A binder for this site on the Fe-S metabolism associated domain-containing protein from Chlamydia faces a mixed chemical problem. The surface is mostly helical, with greasy side chains lying among lysine, arginine and glutamate, so covering the hydrocarbon risks burying a charge without a partner. Every structure and verdict here came from computation, and no affinity was measured.

The target sequence: MILTTPSEHKACLEKQEKAVALLFPENFVKDTFYKQLLQIGRTAKPFPKEFLTKENLVLGCQSDLYLHGEFKNNAAFFFTYTEALISSGVAVLFSDIYSGETPETILTCKPLFFEKLSRHLSMGRSRGGESLFLNMQRIAVQYLARKT

The starting design, a 93-residue minibinder: MSEEEEFRKRQKELAKEILKFIEKKFGKKAEDLFRKFLAVAAEFFLGEKGDPDDFSGLSKRHIKIIVDMLLELVPPDDPLYKRLKKFSDKFLR

In silico complex, binder last:
Amino acid sequence: MILTTPSEHKACLEKQEKAVALLFPENFVKDTFYKQLLQIGRTAKPFPKEFLTKENLVLGCQSDLYLHGEFKNNAAFFFTYTEALISSGVAVLFSDIYSGETPETILTCKPLFFEKLSRHLSMGRSRGGESLFLNMQRIAVQYLARKT
Amino acid sequence: MSEEEEFRKRQKELAKEILKFIEKKFGKKAEDLFRKFLAVAAEFFLGEKGDPDDFSGLSKRHIKIIVDMLLELVPPDDPLYKRLKKFSDKFLR
């Protein structure tokens, strides 16, 4: 893909391109897509139990999905938890792609990987992924507001 | 005026008030960033050219998340807080 986006998006977009390449290899088989997504979900980092709270529940998801985010040195660290296996894979992709990124990048770098991914998800899982990303952006806005 | 027309009218009015609030409290750079965020969100999630001045191109589900974000940002004693709360209670259950 030819990119005209700001250079600060390049790291995020590279991670998105790697995710697409993993899920949609040259020898793409749909059965492999779901197996890969399940495997990605198994790589979820441990979710701190103190953040399993109502405030961290992502509204608009069919399954219970929790999100915690924090910033160090203007870089985000996202953590997600859900028992729904496919949803966990989607959540891990979002968190891995946008972790290490600035709040400005989180707010402005389109999740292009999800446009392709969502074509293979149920409507509920697609809408859940959208809600998750908007809540990651909510965390970025909260961080920016605290800095000023 | 129909309920849909009232919703869109209030939505447009609130978007302008929000952007004005952000510029006044956080400066022009923050306002520009928030405009870009709204436009990108509308364009990406709904496939429509978004207008940051009226939230057009965003579903009620996405608008609720953004309004809840703003209710956390705006001080409760600011007149905008009451207007956001009223809009959410009426249109975004």

Each round changed the parent, meaning the best design so far, and was judged against it.

Round one tried E72D in the binder's third helix, where Glu72 formed a salt bridge with the target's Arg138 and a hydrogen bond to Gln142. The design ranked better and became the parent. Asp72 kept both interactions and also packed against Gln142, so the shorter acid may have fitted more snugly. Elsewhere, binder Arg61 lost its packing on target Arg127 and its salt bridge to Glu130.

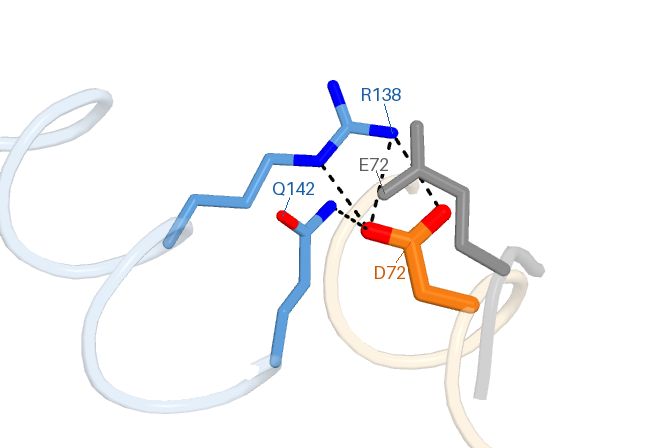
E72D beside target Arg138 and Gln142, with the old side chain in gray, the new one in orange and target residues in blue. The close-ups each come from a single predicted structure, whose polar contacts are dashed; some don't hold up in repeat predictions, and the text doesn't count them.

Round two combined V40W+F45M+D72H. In the second helix, Val40 rested on the target's Lys110 and Phe45 on Glu130 and Leu134, while Asp72 held Arg138 and Gln142. This was computed to be highly unfavorable, and no reliable bound arrangement emerged. Added bulk, a lost aromatic ring or the missing negative charge could each have been responsible.

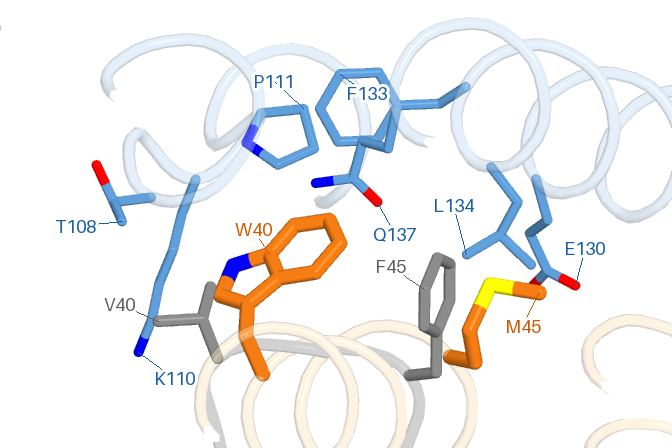
V40W and F45M among target residues including Lys110, Glu130 and Leu134.

Next came K36R+H62L. Lys36, in the second helix, touched the target's Leu3 and Thr108 and hydrogen-bonded to the Leu3 backbone. His62, in the third, lay against Glu130 and Leu134 and hydrogen-bonded to Glu130. The modelled interface improved, and both changes were carried forward. Arg36 touched only Thr108, while Leu62 kept both packing partners, and binder Arg61 regained its hold on Arg127 and Glu130. Leucine plausibly suited the greasy Leu134 better than histidine did, though neither change was tested alone.

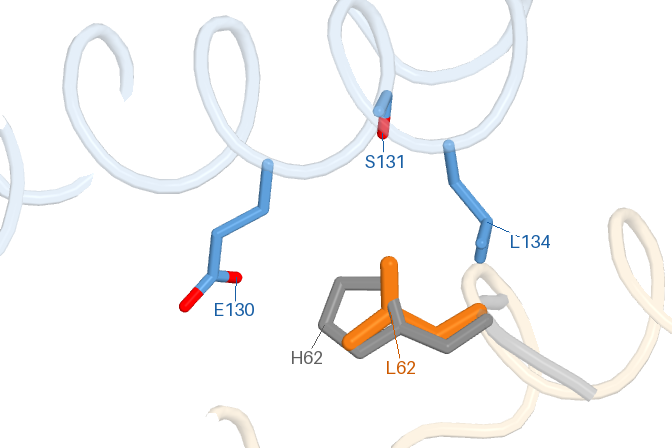
H62L next to target Glu130, Ser131 and Leu134.

Round four tested R61W. In the third helix, Arg61 packed on the target's Gly60 and Arg127, hydrogen-bonded to Ser131 and the Arg127 backbone, and paired with Glu130, although it sat near Arg127's like charge. The variant was expected to be a weaker binder. Trp61 retained only the Gly60 contact and the Ser131 bond, suggesting that the ring did not make up for the lost interactions.

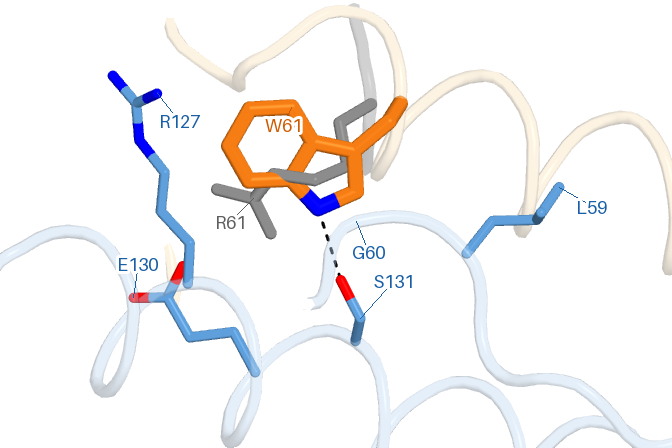
R61W with target Leu59, Gly60, Arg127, Glu130 and Ser131.

Round five tried R10E+F37M+R61W. Arg10, in the first helix, had no lasting target contact. Phe37, in the second, lay across the target's Leu107, Leu134 and Gln137, and Arg61 had the network just described. The result ranked far worse. Glu10 stayed off the target, Met37 lost Leu134, and Trp61 touched only Arg127. Binder Ile66 also left Leu134 and Asp72 lost its salt bridge, hinting that the combination loosened much of the interface.

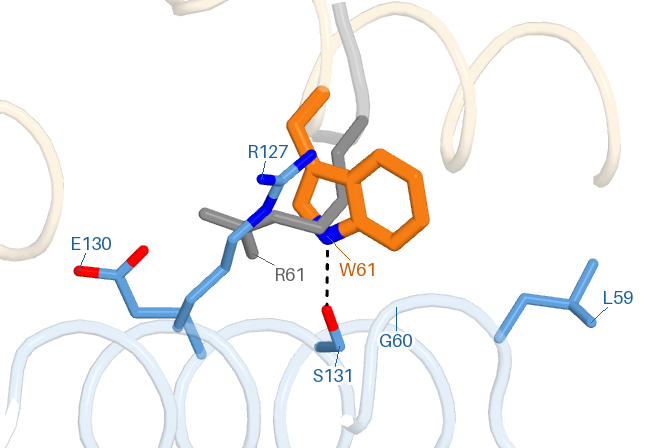
R61W near target Gly60, Arg127, Glu130 and Ser131.

Round six took F37M alone, replacing the ring that spanned target Leu107, Leu134 and Gln137. The modelled interface deteriorated. Met37 reached only Leu107. Methionine is hydrophobic too, but its narrow, flexible chain probably could not cover the patch as a broad ring did.

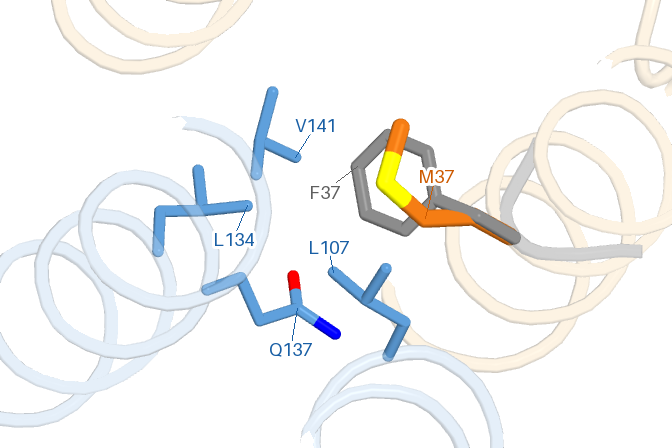
F37M facing target Leu107, Leu134, Gln137 and Val141.

In round seven, R61Q+I65A altered both Arg61, the partner of target Glu130, and Ile65, which sat one helical turn along on target Ser131 and Leu134. The pair was predicted to bind much more weakly. Gln61 made just a hydrogen bond to Arg127, Ala65 only grazed Leu134, and binder Phe37 and Ile66 lost Leu134 as well. Thinner packing there may have compounded the loss of the salt bridge.

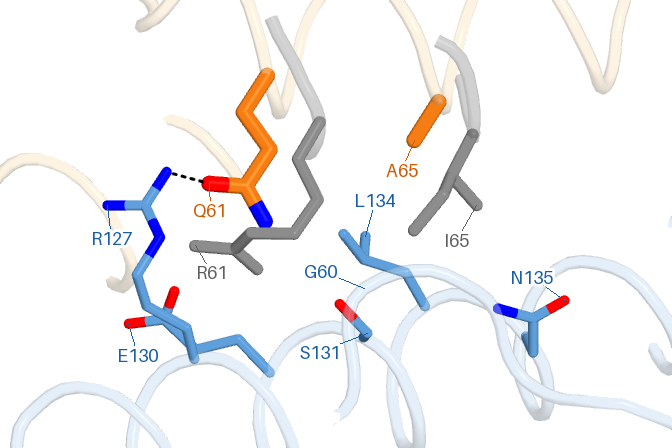
R61Q and I65A near target Arg127, Glu130, Ser131 and Leu134.

Round eight brought F37M+R61W+L73I. Phe37 and Arg61 had their usual partners around target Leu134 and Glu130, and Leu73, in the third helix, touched Val141. This design ranked worse, and the binder shifted on the target. Met37 kept only Leu107, Trp61 merely brushed Ser131 and Leu134, and Ile73 touched Val141 and Ala145. Binder Phe44 and Phe45 found new contacts, but Leu62 lost its packing and Glu43 its salt bridge. F37M and R61W had each been unfavorable alone, so little could be inferred about Ile73.

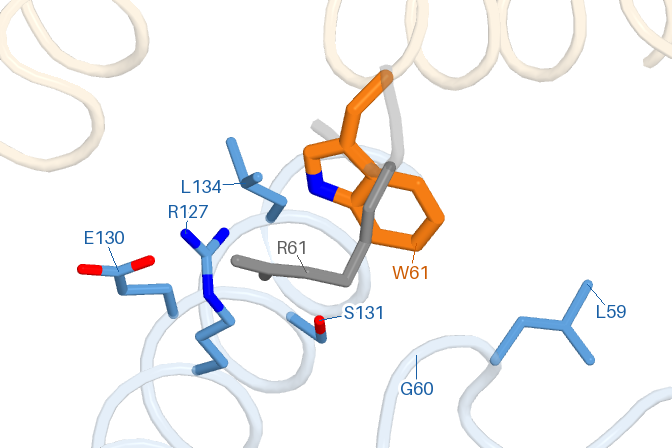
R61W among target residues including Arg127, Glu130, Ser131 and Leu134.

Round nine introduced L62R where the binder's leucine lay against target Glu130 and Leu134. It was computed to be strongly unfavorable. Arg62 gained a salt bridge to Glu130 and still touched Leu134, yet binder Phe37 and Ile66 came off Leu134, and Met69 came off Val141. A long, charged side chain seems to have disturbed packing that both histidine and leucine allowed.

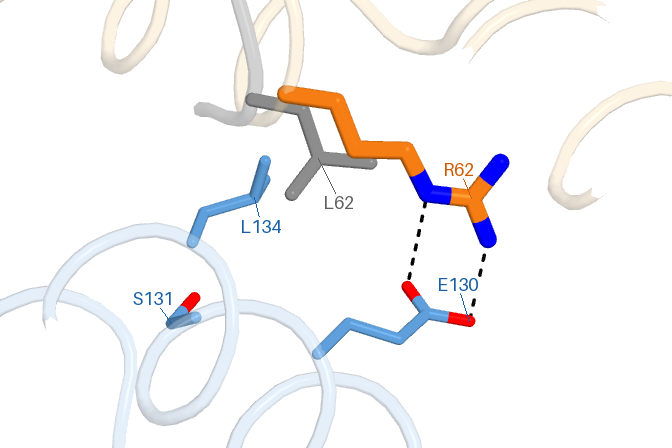
L62R beside target Glu130, Ser131 and Leu134.

Round ten made the change E43Q in the second helix, where Glu43 formed a salt bridge with the target's Lys110. The ranking was essentially unchanged, and the parent stayed. Gln43 hardly met Lys110, while binder Phe44 picked up target Phe114 and Phe133. Either the ion pair was worth little, as is common near water, or the new packing offset its loss.

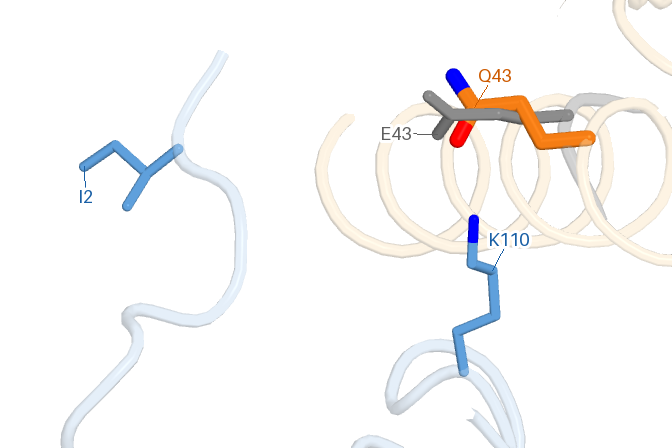
E43Q with target Ile2 and Lys110.

Round eleven combined F26Y+R61Y+L70M. Phe26, in the first helix, touched the target's Ala145, Arg61 held its network around Glu130, and Leu70, in the third helix, had no consistent target contact. The design ranked about level with the parent and was not kept. Tyr26 moved to Thr148, Tyr61 packed on Gly60, Arg127 and Ser131, and Met70 stayed clear. Binder Asp68 gained a salt bridge to Arg138, and Met69 reached Leu134. Arginine at 61 was thus replaceable in this company, perhaps because the new contacts compensated.

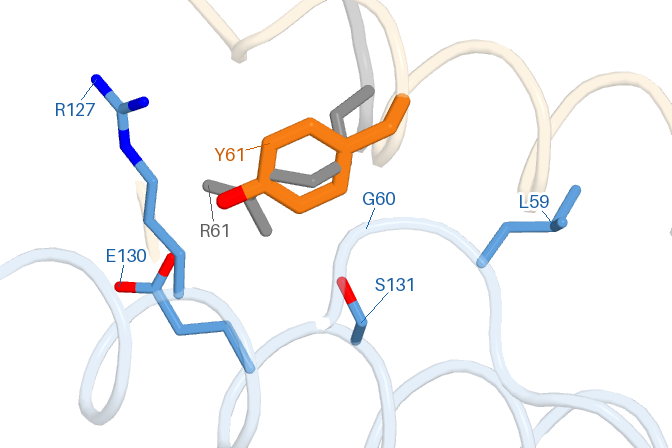
R61Y near target Gly60, Arg127, Glu130 and Ser131.

In round twelve, A41N+R61W changed Ala41, a second-helix residue without a regular target partner, along with the arginine that paired with target Glu130. Weaker binding was predicted. Asn41 added a hydrogen bond to the target's Gln137, while Trp61 again kept only Gly60 and Ser131. The new bond apparently did not repay the cost of the tryptophan.

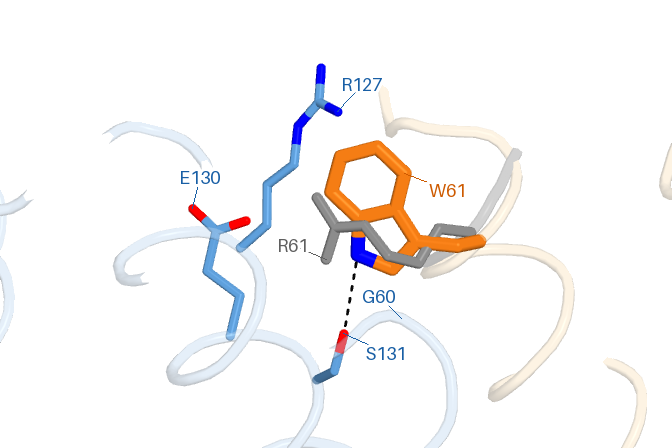
R61W with target Gly60, Arg127, Glu130 and Ser131.

Round thirteen tried A42I+F55I+L73I. Neither Ala42 in the second helix nor Phe55 in a loop made sustained contact with the target, while Leu73 touched its Val141. The set was computed to be favorable and became the new parent. Ile73 now rested on Ala145, binder Phe44 regained target Phe114, and Ile42 and Ile55 remained off the target. Those two might have adjusted the binder's own packing, but the contacts did not reveal which change mattered.

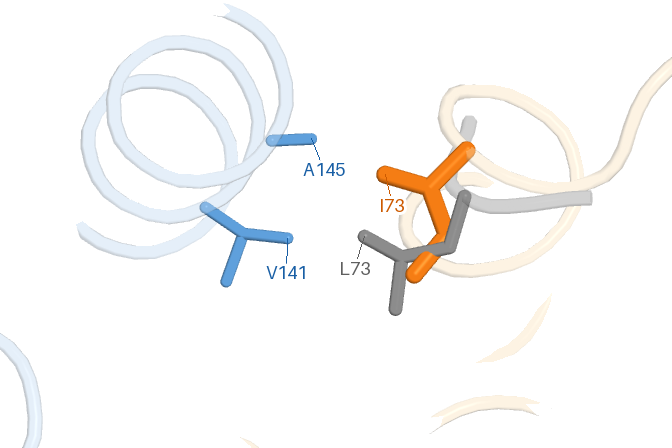
L73I beside target Val141 and Ala145.

Round fourteen applied V40D+M69E+D72E. Val40 leaned on target Lys110, Met69 in the third helix covered Gln137, Arg138 and Val141, and Asp72 paired with Arg138. The modelled interface deteriorated sharply, leaving no trustworthy placement of the binder. Glu72 had been tolerated in the starting design, so suspicion fell mainly on the two acids that replaced hydrophobic side chains, despite the positive charges nearby.

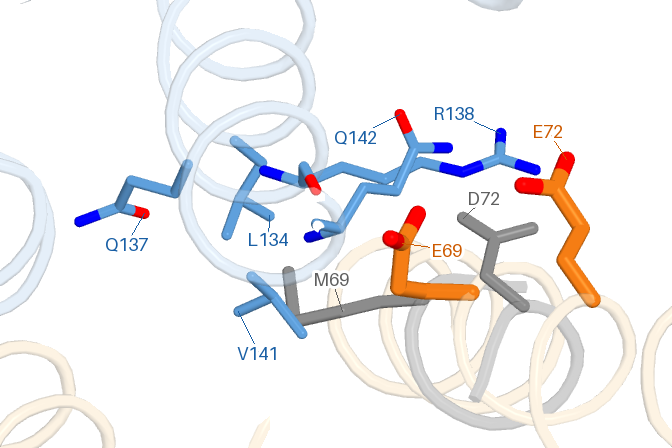
M69E and D72E, laid onto the parent's pose, near target Gln137, Arg138, Val141 and Gln142.

Round fifteen paired E43F+F45L. Glu43 had its salt bridge to target Lys110, and Phe45 covered Glu130 and Leu134. The variant ranked much worse, with no dependable model of the complex. Since E43Q had shown the salt bridge to be dispensable in an earlier parent, the likelier causes were a bulky ring at 43, the loss of one at 45, or both.

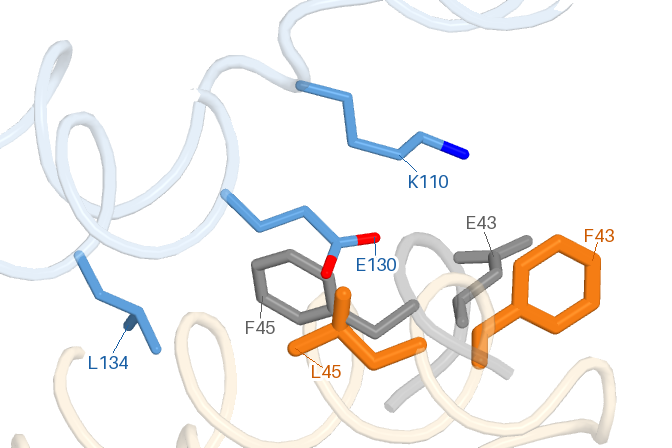
E43F and F45L, laid onto the parent's pose, with target Lys110, Glu130 and Leu134.

Round sixteen tested M69Q, at the methionine lying over target Gln137, Arg138 and Val141. It was expected to be a far weaker binder, and the prediction could not place it convincingly. Glutamine is about as long as methionine, so the likely trouble was a polar amide, costly to strip of water, where nonpolar packing was needed. That would also fit the earlier result with glutamate here.

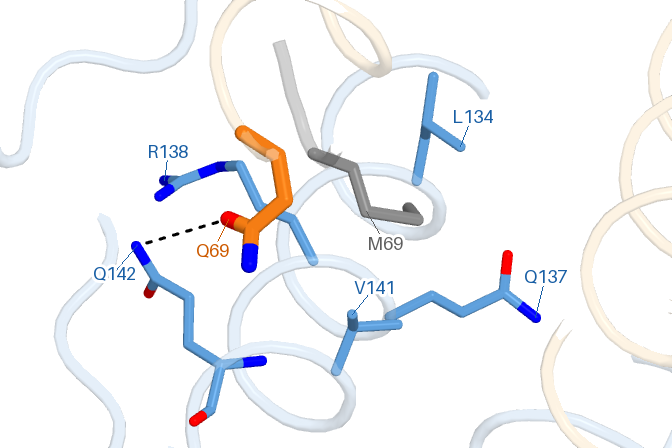
M69Q near target Leu134, Gln137, Arg138, Val141 and Gln142.

The best design overall came from round thirteen and carried K36R+A42I+F55I+H62L+E72D+L73I. It ranked far better than the start, and its interface was predicted with confidence.

Its sequence: MSEEEEFRKRQKELAKEILKFIEKKFGKKAEDLFRRFLAVAIEFFLGEKGDPDDISGLSKRLIKIIVDMLLDIVPPDDPLYKRLKKFSDKFLR

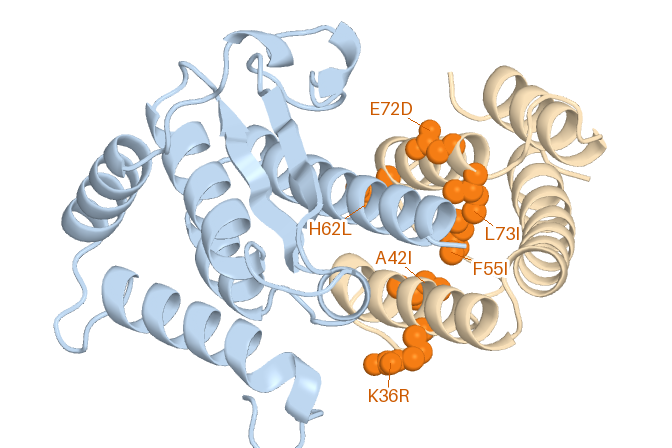
The final complex, with the target in pale blue, the binder in pale orange and side chains that differ from the start as orange spheres.

The predictions favored a binder that wrapped the target's Leu134 in hydrophobic side chains: an aromatic ring at 37 and probably at 45, leucine at 62 and, on less direct evidence, isoleucine at 65. They favored nonpolar methionine at 69, over Val141, with Val40, Phe44 and Ile73 extending the packing in the best design. At the edges, they preferred aspartate to glutamate at 72, facing target Arg138, and arginine to tryptophan at 61, facing Glu130, although tyrosine was tolerated there alongside other changes. The charge at 43 appeared optional. The changes to avoid were a polar side chain at 69, methionine at 37 and arginine at 62, where a new salt bridge came at the expense of the surrounding packing.